Scientist: A lone phenylalanine sits in a loop at this site, among aliphatic and charged side chains. The target is a PTS EIIA type-2 domain-containing protein from Bacillales, possibly just one domain of it.

Target sequence: MEVRDVIDREAIQLDISVQSREDVLQRMAGQLEASGVLKDKEAYLEAVRAREEQGTTAIGFDVAIPHGKSEGVARSAVAFARLPESIDWSGSGDEARLIFLIAVPKEQAGNEHLQILAALSRKLMHEDFREKLSSAGSPEEVLQALDA

The starting minibinder, our first reference: MTIEEVLERLKEYKNAAYIILVEPIEGYPDYEAVVGRVYREDAKSNDDYDELPVPVKKNGEEYFLSPENIAKLKKVAKELGIILIRAQ

Colleague: Every structure and binding effect we discuss is computed, not measured. The binder's I83 rests on that phenylalanine, target F61, and on I59, L124 and M125. Binder I19, Y39 and N46 lie along the target helix around A118, while the binder's tail reaches target R51 and K69.

Scientist: Take L to D at position 21, E to R at 23, E to R at 41 and N to S at 46. Does this mutant bind better than the reference?

Colleague: No, predicted binding is on a par. Loop residue S46 gives up the asparagine's hydrogen bonds to target Q115, A119 and R122, and D21 loses the leucine's packing on G110 and L114. R23 makes little contact, but R41 now packs and hydrogen-bonds at target M125 and H126, which may compensate. The reference stays.

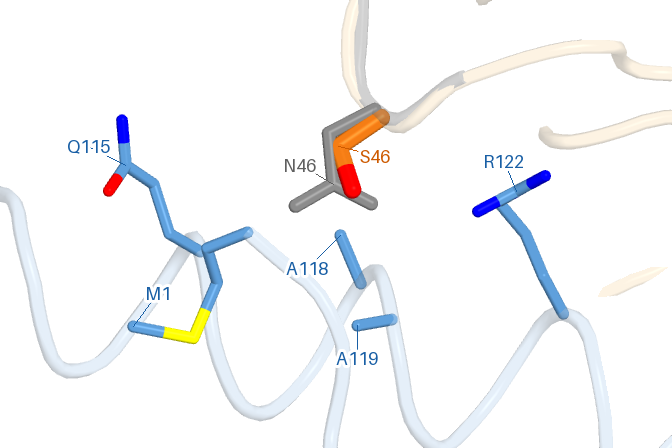
N to S at position 46 near target Q115, A119 and R122, with the old side chain gray, the new one orange and target residues blue. Here and below, any dashes link polar atoms that lie close in one sampled model; the discussion ignores those that don't recur across predictions.

Scientist: What do you expect from R to S at position 37, R to A at 40, E to R at 41 and I to V at 82?

Colleague: Probably much weaker binding, with no reliable pose. Binder R37 packs on target L114 in the reference, and serine may be too short to cover it. The other positions have little or no contact, and R41 also appears in the previous mutant, so it seems a less likely cause.

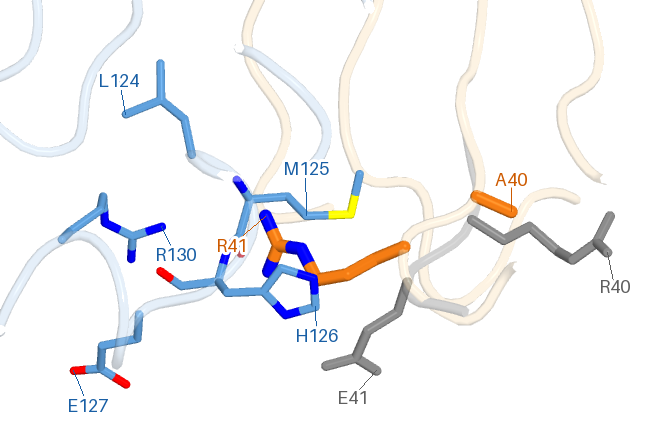
E to R at position 41 and R to A at 40, overlaid on the reference pose near target M125 and H126.

Scientist: Your verdict on I to V at position 19, I to K at 83 and I to V at 85?

Colleague: A major hindrance, as predicted. On the binder's fourth strand, K83 keeps only target F61 from the isoleucine's hydrophobic patch, which plausibly disfavors a charge. V85 trades target I65 for L117, and the shorter V19 loses its packing on L117 and A118.

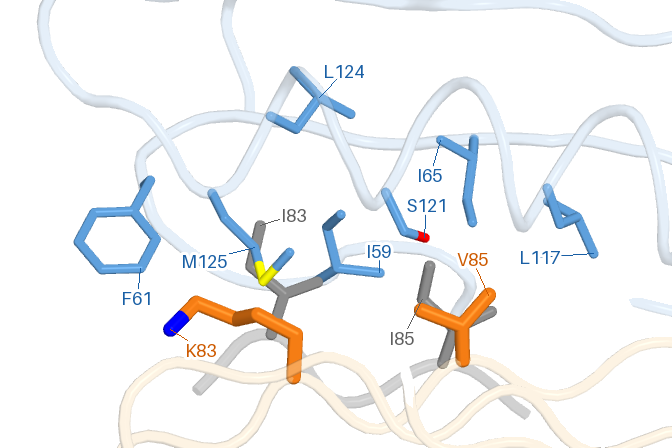
I to K at position 83 and I to V at 85, with target I59, F61, I65 and L117.

Scientist: Briefly: I to N at position 85, R to T at 86, Q to N at 88, and binding?

Colleague: No appreciable predicted effect. N85 only grazes target I65, where isoleucine packs. However, T86 keeps its backbone hydrogen bond to target R51, N88 packs on R51 and still bonds to Q54 and K69, and binder E23 gains a salt bridge with K69. Those polar contacts may offset the lost packing.

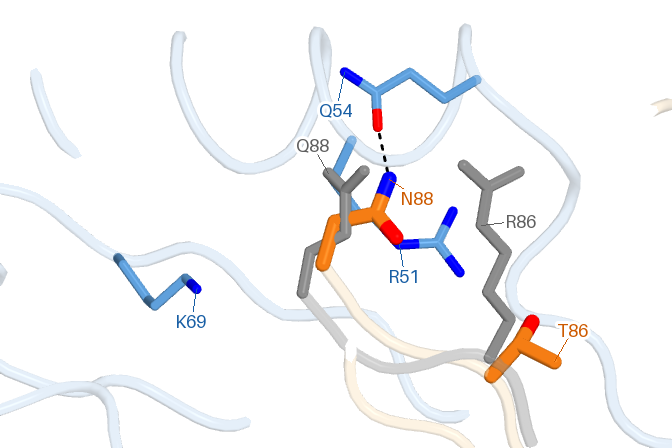
Q to N at position 88 and R to T at 86, with target R51, Q54 and K69.

Scientist: Are I to Y at position 19, G to Y at 81, I to M at 85 and Q to W at 88 tolerated?

Colleague: No, predicted affinity falls sharply and the pose shifts. Y19 moves to target L114, M85 to H67 and L117, and W88 loses the tail's hydrogen bonds. Y81 newly packs on target F61 and M125, but binder I83 leaves F61, and R37 and K44 lose their contacts. The added bulk may displace the binder.

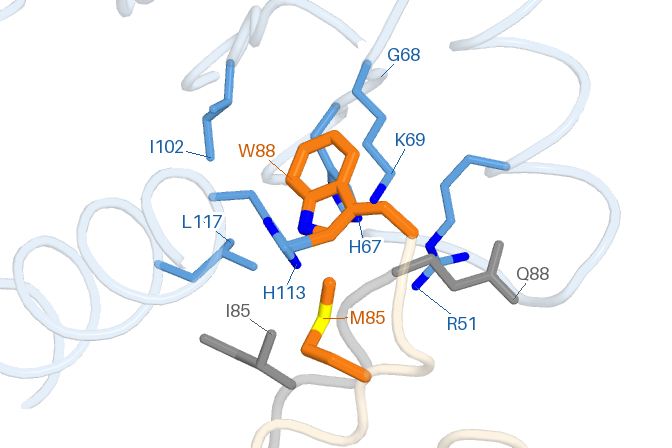
Q to W at position 88 and I to M at 85, near target H67, K69 and L117.

Scientist: How do I to V at position 19, R to L at 40, S to D at 45 and N to M at 46 change binding?

Colleague: They erode it severely in the prediction, leaving no trustworthy pose. Methionine cannot reproduce the hydrogen bonds of binder N46, and valine may again pack poorly on the target helix. Since the serine mutant copes without those bonds, their loss is an incomplete explanation.

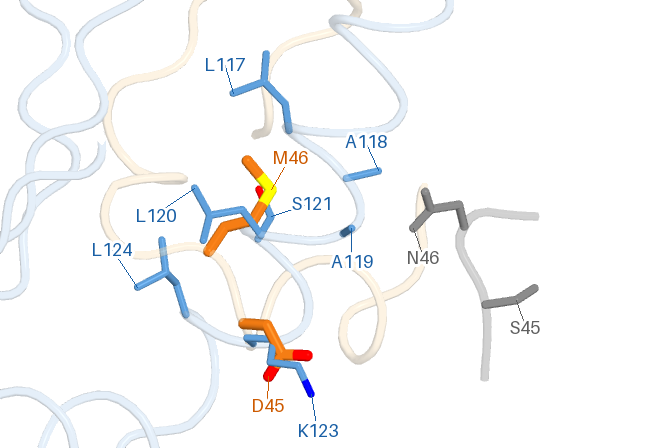
N to M at position 46 and S to D at 45, overlaid on the reference pose near target A118 and A119.

Scientist: Does binding improve with L to G at position 21, N to A at 46, K to E at 74 and I to K at 82?

Colleague: No, predicted binding declines steeply. A46 merely brushes target A118 and R122, and G21 loses contact with G110 and L114. E74 and K82 make no lasting contact, though binder A87 gains packing on target L114. Glycine might also loosen the binder's first strand.

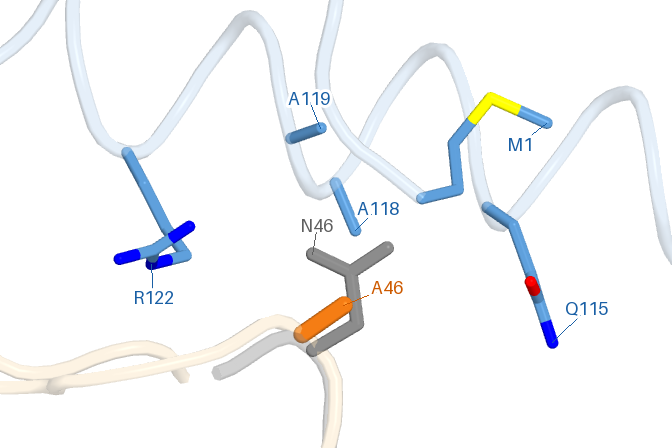
N to A at position 46, with target Q115, A118, A119 and R122.

Scientist: What would A to G at position 17, E to H at 41 and I to E at 85 do?

Colleague: Probably weaken binding greatly, and no convincing pose emerges. Glycine removes the methyl group that binder A17 sets against target S121, and E85 would bring a charge up to hydrophobic I65. Neutral asparagine passes at 85 in another mutant, so charge may matter more than polarity there.

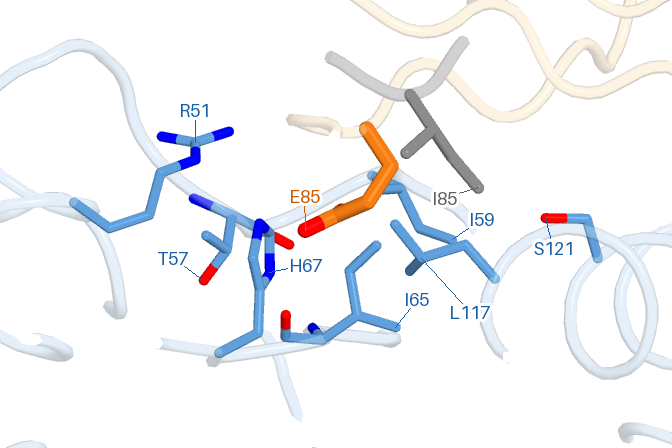
I to E at position 85, overlaid on the reference pose near target I59, I65 and L117.

Scientist: Help or hindrance: N to Y at position 15, K to V at 44, L to W at 84 and A to K at 87?

Colleague: A large predicted hindrance, without a dependable pose. Binder positions 15, 84 and 87 only skim the target in the reference, and their larger replacements may not fit. K44 bonds to target R122 through its backbone, which valine could also do, so the contacts leave the cause open.

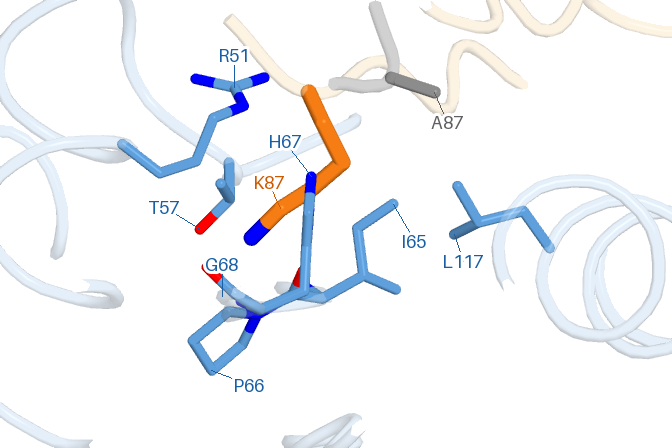
A to K at position 87, overlaid on the reference pose near target H67 and L117.

Scientist: In short, E to R at position 23, N to K at 46, I to D at 83 and A to F at 87?

Colleague: They impair predicted binding badly, and the pose is unresolved. D83 would put a carboxylate on the hydrophobic patch around target F61, and K46 a positive charge beside target R122. Either could be costly, as could the bulk of F87.

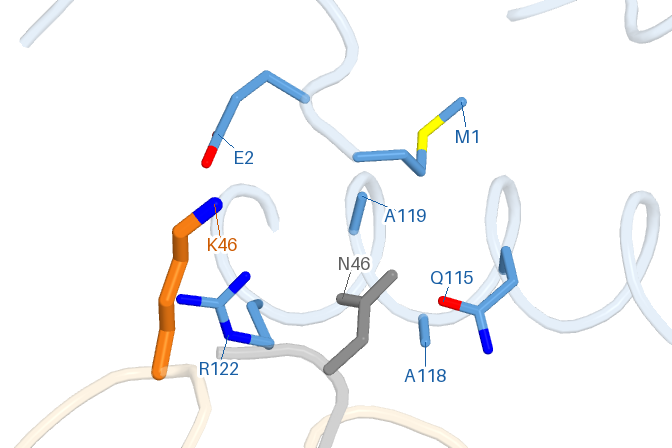
N to K at position 46, overlaid on the reference pose near target Q115 and R122.

Scientist: Does affinity survive V to Y at position 35, S to G at 45 and K to I at 74?

Colleague: No, much of the predicted affinity is lost. These positions go from marginal contact to none, so the damage looks indirect. Binder L21 leaves target L114, and Y39 and K44 lose target R122, which forms a salt bridge with binder D47 instead. That new pair apparently cannot make up the difference.

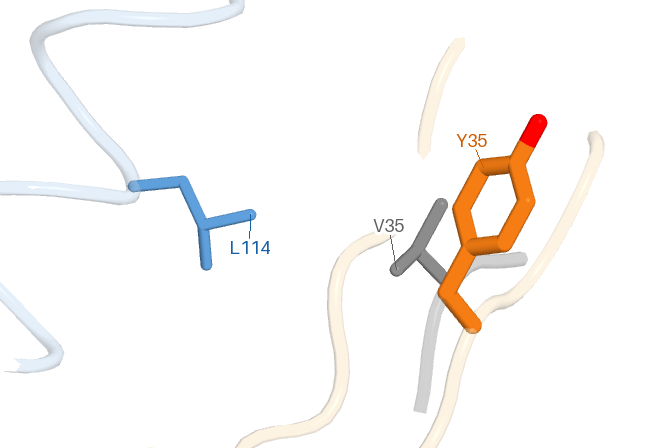
V to Y at position 35, with target L114.

Scientist: Explain the effect of E to L at position 23, K to I at 44, R to A at 86 and A to P at 87.

Colleague: They leave modelled binding about as it is. I44 keeps the backbone bond to target R122, so lysine seems dispensable. A86 loses contact, but P87 takes over the backbone bond to target R51, and L23 now packs on G110. Binder R37 loses target L114 and Q88 loses Q54, perhaps cancelling any gain.

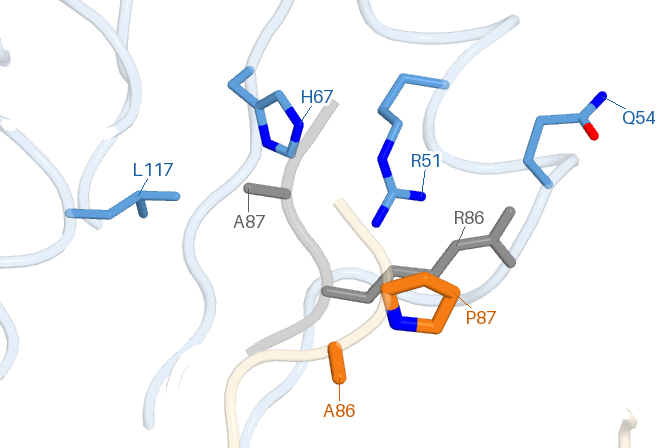
R to A at position 86 and A to P at 87, with target R51, Q54 and H67.

Scientist: Against the reference, is binding better with R to W at position 37, A to M at 43, K to L at 74 and A to F at 87?

Colleague: No, it is predicted to be far worse, with no credible pose. Tryptophan could in principle cover target L114 as binder R37 does, but may be too large. M43 and F87 also enlarge alanines lying close to the target, so crowding is plausible but cannot be located.

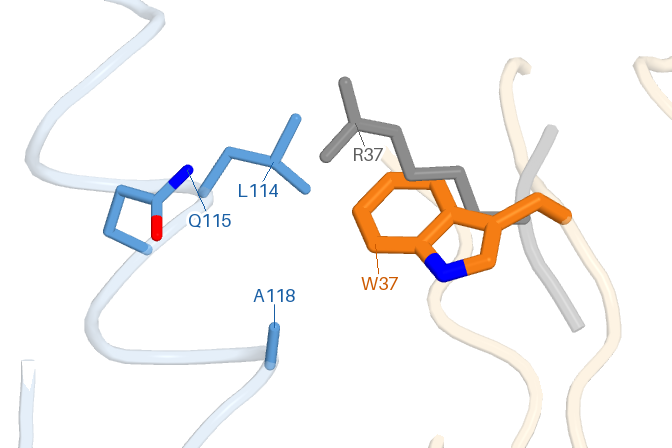
R to W at position 37, overlaid on the reference pose near target L114, Q115 and A118.

Scientist: What do you expect of R to Y at position 37, E to P at 41 and Q to N at 88?

Colleague: Probably stronger binding, and this mutant becomes the reference. Y37 keeps the packing on target L114, with a ring that should suit leucine. P41 turns a glancing contact into packing on target M125 and a backbone bond to H126, and may stiffen its loop. N88 loses the glutamine's hydrogen bonds and binder R86 loses target Q54, but I85 gains packing on target I59 and A87 a backbone bond to H113. The credit cannot be divided.

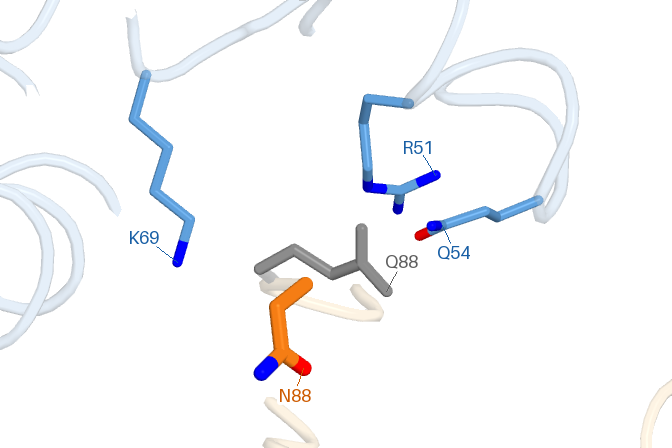
Q to N at position 88, with target R51, Q54 and K69.

Scientist: And your verdict on A to K at position 43, R to L at 86 and N to S at 88?

Colleague: A serious hindrance to predicted binding. L86 keeps the backbone bond to target R51 and S88 gains a bond to Q54, but the reference's new contacts from binder I85 and A87 disappear. K43 loses the alanine's faint contact with target R122. These modest changes hardly explain so large a drop.

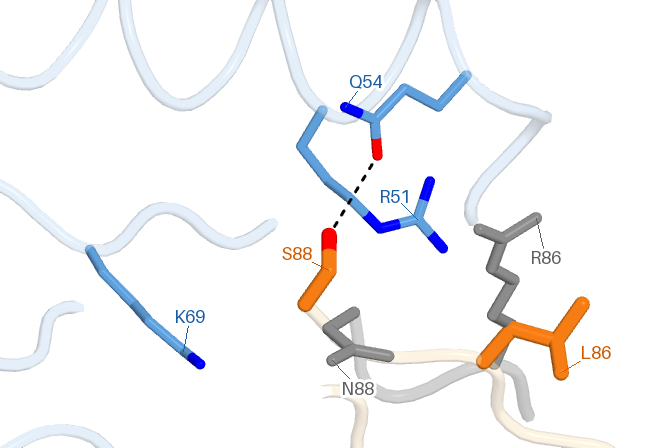
N to S at position 88 and R to L at 86, with target R51, Q54 and K69.

Scientist: Briefly: L to D at position 21, P to A at 55, K to R at 74 and R to Q at 86?

Colleague: They improve predicted binding, giving a new reference. On the binder's second helix, R74 forms a salt bridge with target D94, which the lysine only grazes. Q86 keeps the backbone bond to target R51 while removing a like charge near it, and binder N88 gains a backbone bond to R51 too. D21 brushes target L114 as leucine does, A55 stays out of contact, and I85 loses target I59. The electrostatic changes are a plausible cause, though neither is isolated.

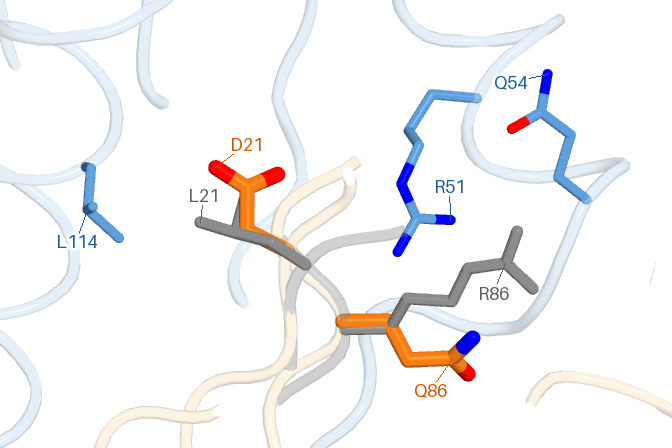
R to Q at position 86 and L to D at 21, with target R51, Q54 and L114.

Scientist: Which design is best overall?

Colleague: That one, predicted to bind far better than the start, with a confident interface. It carries D21, Y37, P41, A55, R74, Q86 and N88.

Its sequence: MTIEEVLERLKEYKNAAYIIDVEPIEGYPDYEAVVGYVYRPDAKSNDDYDELPVAVKKNGEEYFLSPENIAKLRKVAKELGIILIQAN

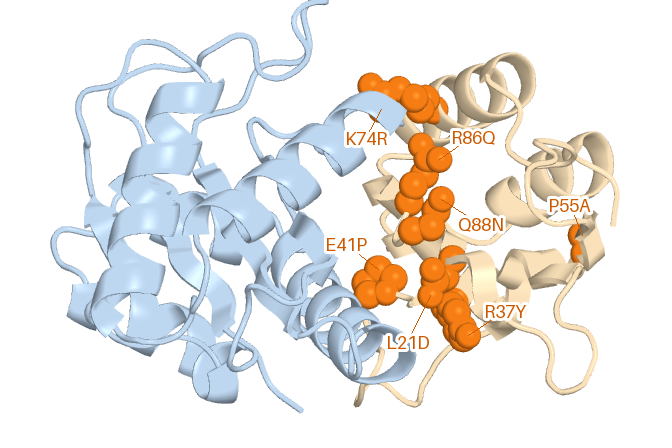
The whole final complex, with the target pale blue, the binder pale orange and side chains that differ from the start as orange spheres.

Scientist: So what does this target want from a binder?

Colleague: Every mutant combines mutations, so these are inferences. The predictions favor a hydrophobic center: binder I83 on the patch around target F61, I85 on I65 and L117, I19 on L117 and A118, and a small A17 against S121. They favor tyrosines at binder positions 37 and 39 along the target helix, and a compact polar residue at 46, with asparagine bonding to target Q115, A119 and R122.

At the rim, they favor binder P41 on target M125 and R74 opposite target D94. Binder positions 44 and 86 to 88 bond through their backbones and allow some variation. The predictions disfavor mutants with a charge at binder position 83 or 85, a replacement for I19, glycine in the first strand, or large side chains at 46 or 87.